# Substitutions in a nanobody against a NIPSNAP domain-containing protein

The target is a NIPSNAP domain-containing protein from Pseudomonadota.

Target sequence: MYAKPLVDCRVYTITPRKMAEFIEVFNTLAMPILKETLGSPLGFYTTWVGKQNQFVHLWGYDSLDDYEKRSAARDAHPDFARYLAASAHLIVEQETSLVRHIPVLNDWV

Starting nanobody, numbered sequentially: QLQLVESGGGLVQPGGSLRLSCEASGFIGIIIFTGWYRQAPGKQRELVAFIAGNGGIDYADSVKGRFTISRDNAKNTVYLQMNSLRPEDTAIYYCATLVRRRGGTITERTYWGKGTPVTVSS

The predicted pose of the binder on its target:
């Protein structure tokens, strides 16, 4: 669970009532690209209680250099813009935070 | 504040041509892509064409060979040249731009224009 020193925490606000459609587009168009470029994600979540229509996904990296290299590969992938264009009306906005592992606290868990 | 203004719509006969423009103004971050979408009465909004920040271009099958998307970075404008227009191309055409901004966090947001109507009829 704490295998990576850096985590890209991405939160998308999905257009109301479009979560199922968004997940289909993401799974079909984005996931093949992301597995090829970013590898395995740390997890996918949606809100049960709280701010509705949130799609949360987490990606681990070994360093800032690793983050930049793999992010550049994703962005340069010839089909990635197709996913972005196909999902544009399903995503209201997205927010990304790059967070660091806190070893002393994670030793407790 | 980023604003997108579409222009170039109007009434045209079948087989005719129109050139749509999407001009971006205001402060903008990094443009990830710009796309043209259309919505006919009673239908869902659909993607027509897009151009990515890295130059990648694609079209919906229904418009391939008839429509051409292009970009003029000096004018912050994206064009859609629509040739061989058909009655089924009648719709309100919207441009959308996905912009990445860096502040306290990295955010990405799609900005939409107000639309420009296109009517193809005899």
């Amino acid at each position: 669970m704490y295998a990576k020193p850096l985590v890209d925490c991405r939160v998308y606000t999905i257009t109301p009532r479009k979560m199922a459609e968004f997940i289909e587009v993401f799974n079909t168009l984005a996931m093949p690209i992301l597995k090829e470029t970013l590898g395995s994600p740390l997890g996918f979540y949606t809100t049960w209680v709280g701010k509705q229509n949130q799609f949360v996904h987490l990606w681990g990296y070994d360093s800032l250099d690793d983050y930049e290299k793999r992010s550049a590969a994703r962005d340069a992938h010839p089909d990635f813009a197709r996913y972005l264009a196909a999902s544009a009306h399903l995503i209201v906005e997205q927010e990304t935070s790059l967070v660091r592992h806190i070893p002393v606290l994670n030793d407790w868990v | 504040q980023l604003q997108l203004v579409e222009s170039g719509g109007g009434l045209v006969q079948p087989g005719g041509s129109l050139r749509l423009s999407c001009e971006a103004s205001g402060f903008i971050g990094i443009i990830i892509f710009t796309g043209w979408y259309r919505q006919a009465p009673g239908k869902q909004r659909e993607l027509v064409a897009f151009i990515a920040g890295n130059g990648g271009i694609d079209y919906a099958d229904s418009v391939k060979g008839r429509f051409t998307i292009s970009r003029d970075n000096a004018k912050n404008t994206v064009y859609l040249q629509m040739n061989s227009l058909r009655p089924e191309d009648t719709a309100i055409y919207y441009c959308a731009t996905l912009v990445r901004r860096r502040g306290g966090t990295i955010t990405e947001r799609t900005y939409w224009g107000k639309g420009t109507p296109v009517t193809v009829s005899s």

Every structure and effect described here comes from a computed prediction of the interface, not from measurement.

## Round 1: T110M

Q: What does T110M do in the nanobody's CDR3?

A: It ranks worse than the start. Thr110 only grazes target Ala88, Ile91 and Val92, and with methionine the nanobody cannot be placed reliably. The longer side chain may fit poorly here.

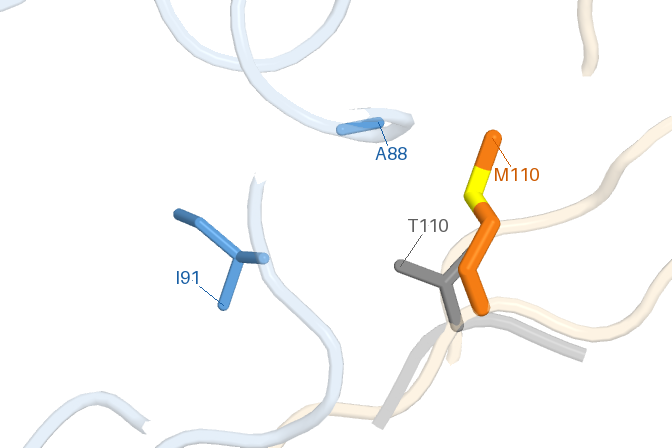
T110M, with the old side chain gray, the new one orange, and target Ala88 and Ile91 blue. Dashes in these pictures mark polar contacts in a single prediction; only those that persist from model to model count as bonds in the text.

## Round 2: T105K/E108N

Q: How does the CDR3 pair T105K/E108N fare?

A: Computed binding is about level, so the start remains the running best. Hydrogen bonds and packing from Thr105 to target Glu95 and from Glu108 to target Gln94 give way to glancing contacts. Nanobody Ile106 loses its backbone bond to target Thr96, but Arg100 escapes the like charge of target Arg74, which may compensate.

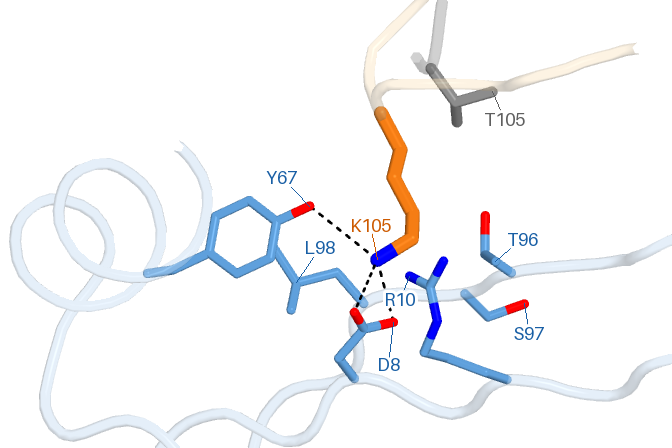
T105K near target Tyr67, Thr96 and Ser97, with the old binder laid onto the new pose.

## Round 3: D58K/R109E

Q: What follows from two charge reversals, D58K/R109E?

A: The variant comes out behind in the prediction, and its pose is uncertain. In the running best, Asp58 in CDR2 forms a salt bridge with target Arg82, while Arg109 in CDR3 brushes target Val92 and Glu93. Either reversal could bring like charges together.

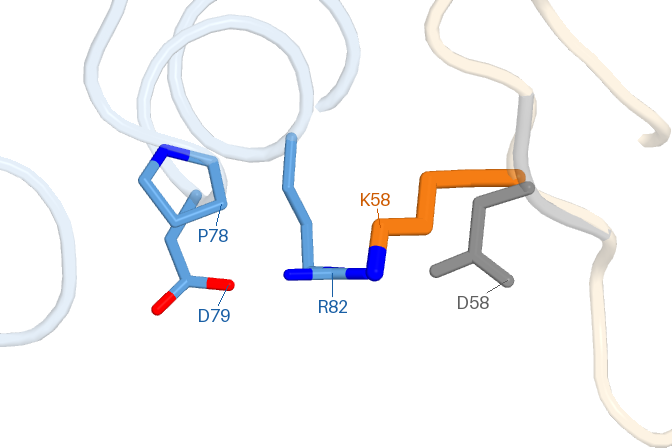
D58K near target Pro78, Asp79 and Arg82, with the variant laid onto the earlier pose.

## Round 4: D58S/R109L

Q: What about uncharged residues at those positions, D58S/R109L?

A: Computed binding goes down, and no dependable pose emerges. Serine would not repel target Arg82, so simply losing the salt bridge may be costly, although Leu109 could also be responsible.

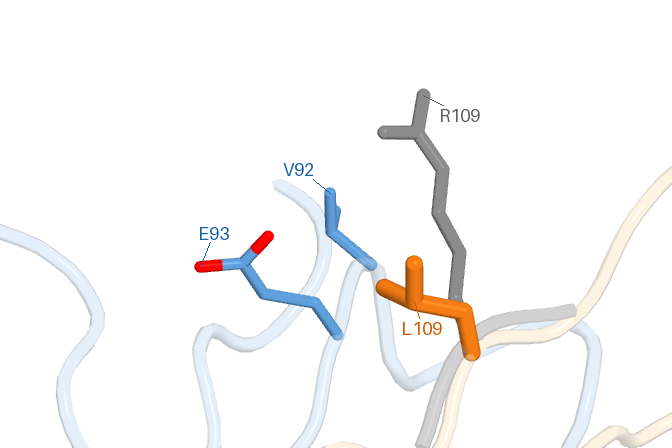
R109L beside target Val92 and Glu93.

## Round 5: N54Y/D58Y

Q: How does CDR2 respond to N54Y/D58Y?

A: The pair is predicted to be damaging. Asn54 has no consistent partner on the target, whereas replacing Asp58 removes the charge facing target Arg82. That makes Tyr58 the likelier cause, but the variant's placement is too doubtful to tell.

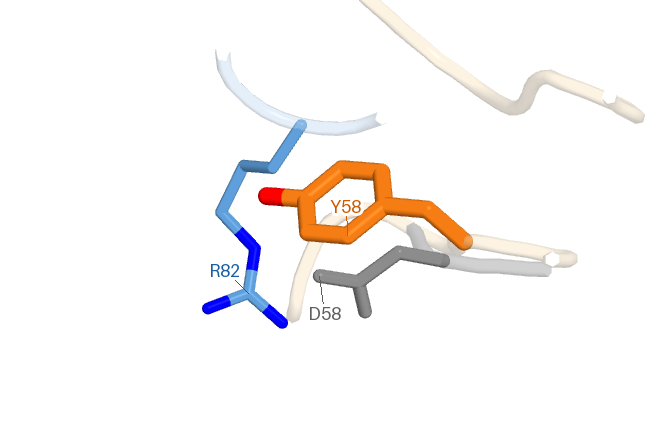
D58Y beside target Arg82.

## Round 6: I32L/E108Q

Q: What is the effect of I32L/E108Q?

A: It ranks better and becomes the running best. Position 32 in CDR1 lightly touches target Leu84 either way. Gln108 keeps the backbone hydrogen bond and packing with target Gln94, though a second hydrogen bond goes. Shedding a negative charge near target Glu93 and Glu95, while keeping the reach that asparagine lacks, may help, but neither substitution is tested alone.

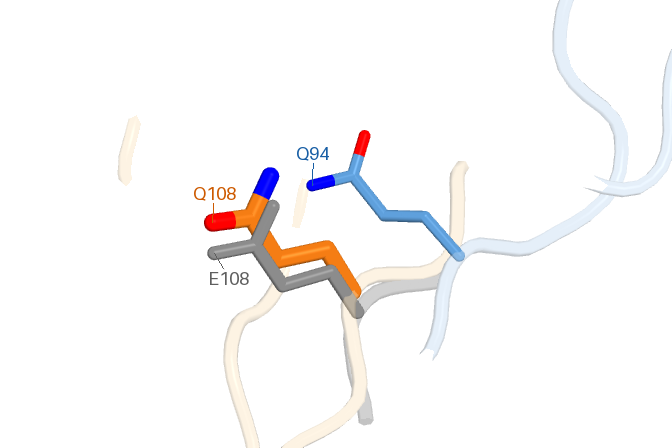
E108Q beside target Gln94.

## Round 7: R100Y/R109Y

Q: What happens when R100Y/R109Y replaces two CDR3 arginines?

A: The change is expected to reduce affinity. In the running best, Arg100 forms a salt bridge with target Asp75, despite lying near target Arg74, and Arg109 now forms one with target Glu93. Tyrosines can make neither, and their rings may fit badly. With no trustworthy pose, the cause stays open.

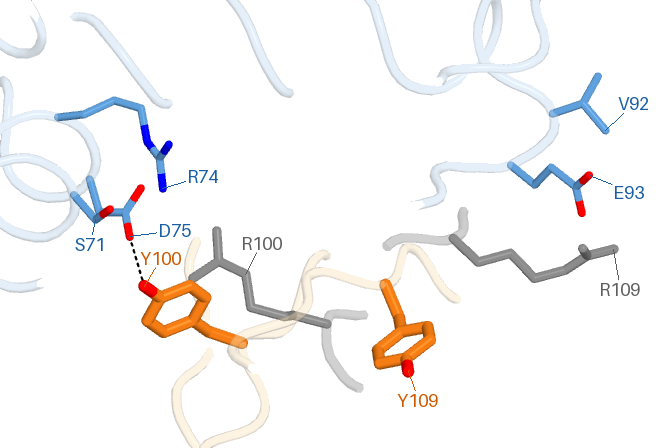
R100Y/R109Y with target Arg74, Asp75, Val92 and Glu93.

## Round 8: D58Q/I106F

Q: Where does D58Q/I106F rank?

A: It ranks worse, with no convincing placement. Gln58 gives up the charge paired with target Arg82. In CDR3, Ile106 rests against target Thr96 and bonds to its backbone, an arrangement a ring might disturb. Every Asp58 replacement so far falls behind, always alongside another substitution.

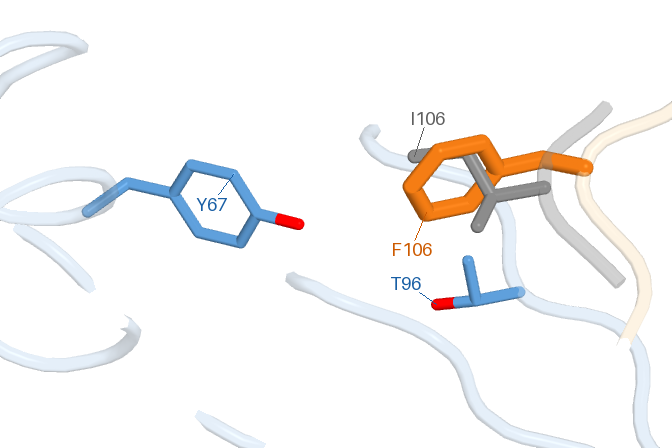
I106F near target Tyr67 and Thr96.

## Round 9: L32T/F50W

Q: What does the prediction make of L32T/F50W?

A: Computed binding drops sharply, and the pose is unresolved. Phe50 in CDR2 lies against Ala81, Arg82 and Ala85 on a target helix, where tryptophan may be too bulky. Thr32 also puts a polar group near target Leu84, so the blame may be shared.

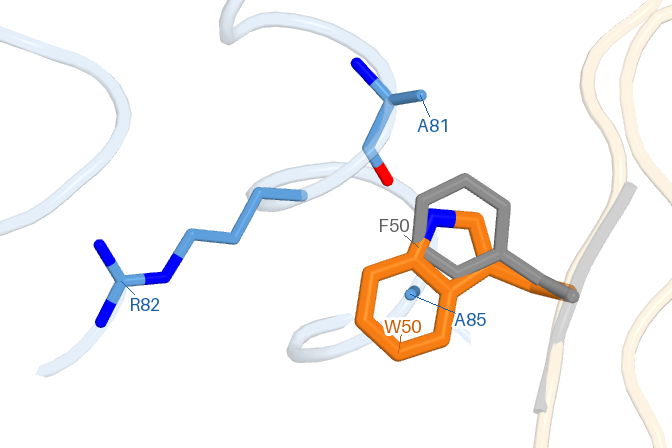
F50W with target Ala81, Arg82 and Ala85.

## Round 10: F33M

Q: How does F33M in CDR1 compare with the running best?

A: It comes out ahead in the prediction and is carried forward. Phe33 contacts target Leu84 and Ala85, while Met33 keeps only Ala85, and the bridge from Arg109 to target Glu93 disappears. These losses do not explain the gain, though a less bulky side chain may suit the helix.

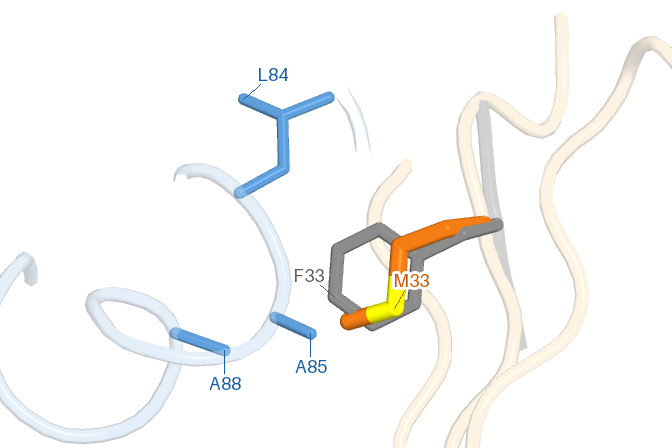
F33M with target Leu84, Ala85 and Ala88.

## Round 11: A52M/T110Y

Q: What comes of two larger side chains, A52M/T110Y?

A: The design ranks worse. Met52 in CDR2 presses against target Ala81, which alanine only skims. Tyr110 trades threonine's hydrogen bond to the backbone of target Ala88 for packing against target Ala88 and Ile91 and a backbone bond to target Val92.

Elsewhere, nanobody Leu32, Gln44 and Arg100 lose their respective interactions with target Leu84, Lys18 and Asp75. The added bulk may win local contacts at the expense of the wider fit.

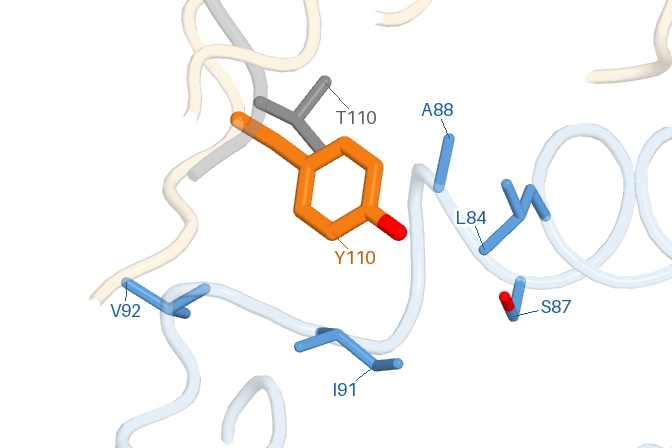
T110Y among target Leu84, Ala88, Ile91 and Val92.

## Round 12: M33V/L98V

Q: What comes of two smaller side chains, M33V/L98V?

A: They are expected to enhance affinity, and both join the running best. Val33 packs against target Leu84 as well as Ala85, while Val98 in CDR3 exchanges leucine's packing for a light touch on target Leu84 and Ala88. Compact hydrophobic residues may let the helix settle more comfortably, though the credit belongs to the pair.

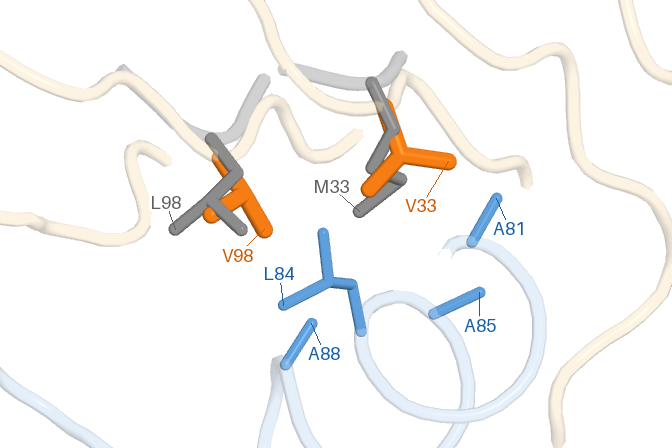
M33V/L98V with target Ala81, Leu84, Ala85 and Ala88.

## Round 13: G56E/T107I

Q: How does G56E/T107I affect the ranking?

A: The ranking hardly moves, and the pair is set aside. Glu56 in CDR2 just reaches target Pro78 and Ala81, where glycine has no lasting contact. Position 107 in CDR3 switches its packing from target Glu95 to Glu93, apparently an even trade.

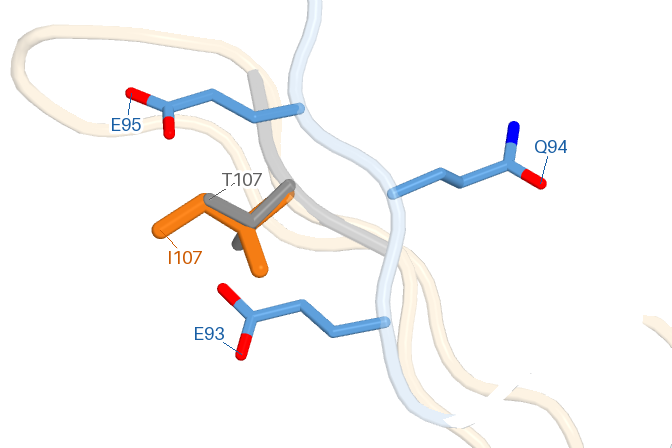
T107I beside target Glu93, Gln94 and Glu95.

## Round 14: T107I

Q: What does T107I do alone?

A: It is predicted to be tolerated, with no gain to carry forward. Packing again moves from target Glu95 to Glu93, suggesting that the threonine hydroxyl matters little along this strand.

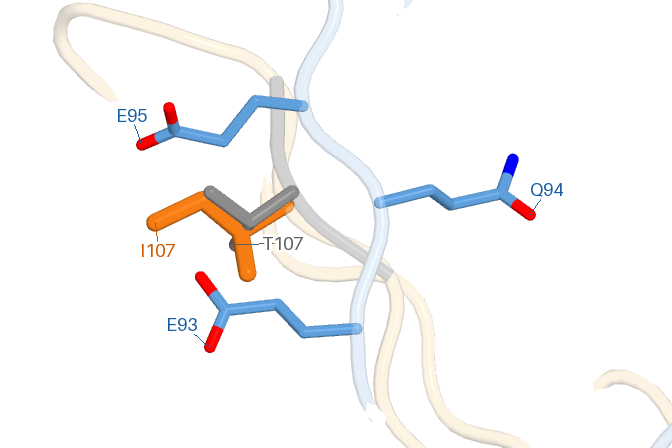
T107I with target Glu93, Gln94 and Glu95.

## Round 15: T105S

Q: What is predicted for T105S?

A: Computed binding holds steady, and the running best stands. Thr105 now makes only faint contact with target Glu95, Thr96 and Ser97, whereas Ser105 hydrogen-bonds to that glutamate and packs against it. The new bond may merely replace one with water.

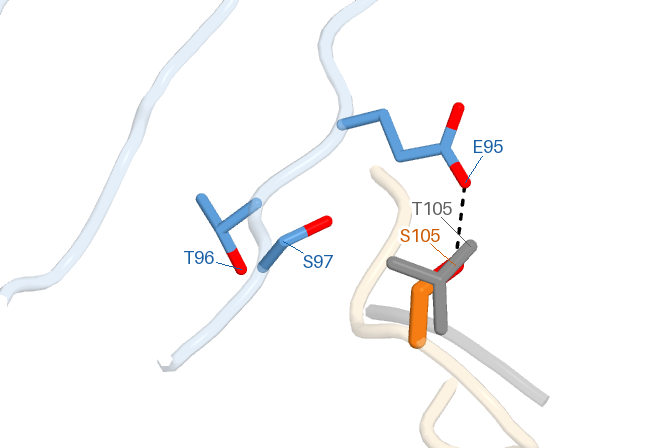
T105S beside target Glu95, Thr96 and Ser97.

## Round 16: T105S/T107I

Q: How does the combination T105S/T107I behave?

A: It ranks about the same and is not kept. Ser105 bonds to target Glu95 and Ile107 leans on target Glu93, as each does alone, with no sign that they reinforce each other.

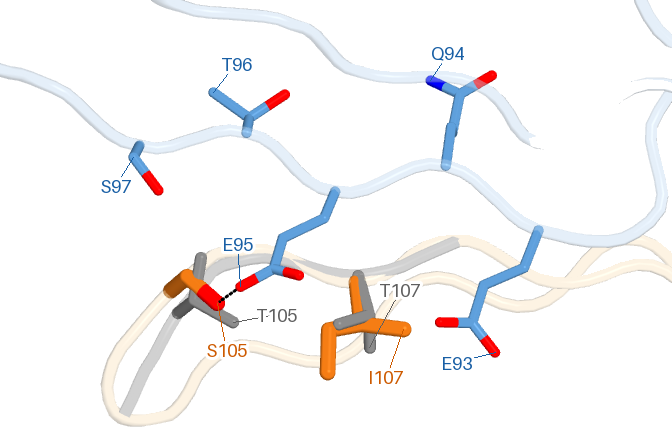
T105S/T107I along target Glu93 to Ser97.

## Round 17: F50K/T105A

Q: Where does F50K/T105A leave the design?

A: It comes out behind in the prediction. Lys50 retains target Ala85 but loses the ring's contacts with target Ala81 and Arg82, and its charge may be unwelcome near that arginine. CDR3 also rearranges: Ala105 takes over Ile106's backbone bond to target Thr96, and Thr107 leaves target Glu95 to pair with the backbone of target Gln94. Either change could contribute.

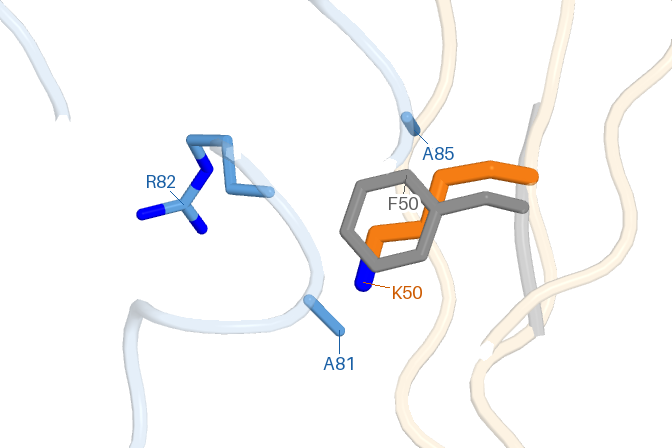
F50K with target Ala81, Arg82 and Ala85.

## Round 18: G53S/R100T

Q: What results from G53S/R100T?

A: The pair is predicted to be advantageous and becomes the running best. Position 53 in CDR2 has no stable target contact before or after. Thr100 replaces the salt bridge to target Asp75 with a hydrogen bond and removes the positive charge near target Arg74, a plausible benefit.

The pose also shifts, which further blurs the credit. Nanobody Val33 moves from target Ala85 to Ala81, and framework Tyr37 and Gln44 gain packing against target His89 and Lys18, respectively. Phe50 loses target Ala81, and Ile106 loses its backbone bond to target Thr96.

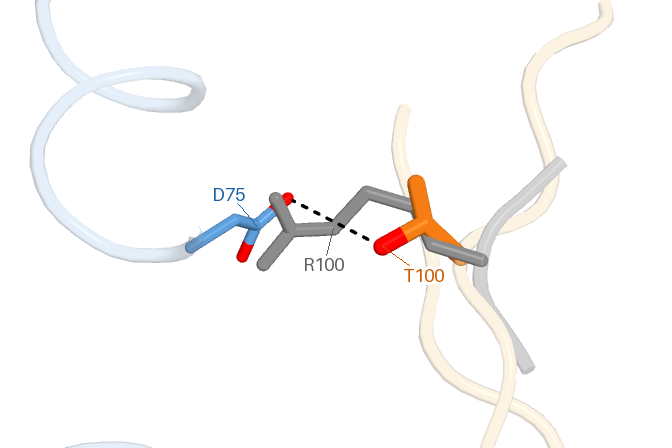
R100T beside target Asp75, with the old binder laid onto the new pose.

## The final design: I32L/F33V/G53S/L98V/R100T/E108Q

The overall best carries the substitutions that survive from rounds 6, 10, 12 and 18, with valine succeeding methionine at position 33. It ranks far better than the start, and its interface is predicted with confidence.

Final sequence: QLQLVESGGGLVQPGGSLRLSCEASGFIGIILVTGWYRQAPGKQRELVAFIASNGGIDYADSVKGRFTISRDNAKNTVYLQMNSLRPEDTAIYYCATVVTRRGGTITQRTYWGKGTPVTVSS

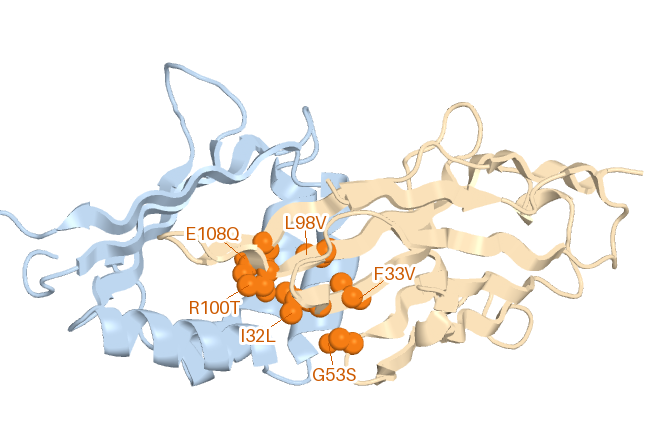
The final complex, with the target pale blue, the binder pale orange, and side chains that differ from the start as orange spheres.

## What this target wants from a binder

Against the target helix from Ala81 to His89, the predictions favor modestly sized hydrophobic residues, Leu32, Val33 and Val98, together with the Phe50 ring and framework Tyr37, Leu47 and Trp112. They also favor keeping the negative Asp58 opposite target Arg82.

In CDR3 they favor neutral polar side chains at 100 and 108. In the final pose both hydrogen-bond to target Asp75, and Gln108 also bonds to target Arg10 and Gln94. Hydrophobic Ile106 nestles against target Tyr67, Glu68 and Ser71, while positions 105 and 107 tolerate some variation.

The predictions disfavor methionine at 110. Designs that replace Asp58, put tryptophan or lysine at 50, or add aromatic rings at 100, 106, 109 or 110 also fall behind, although that evidence comes from paired substitutions.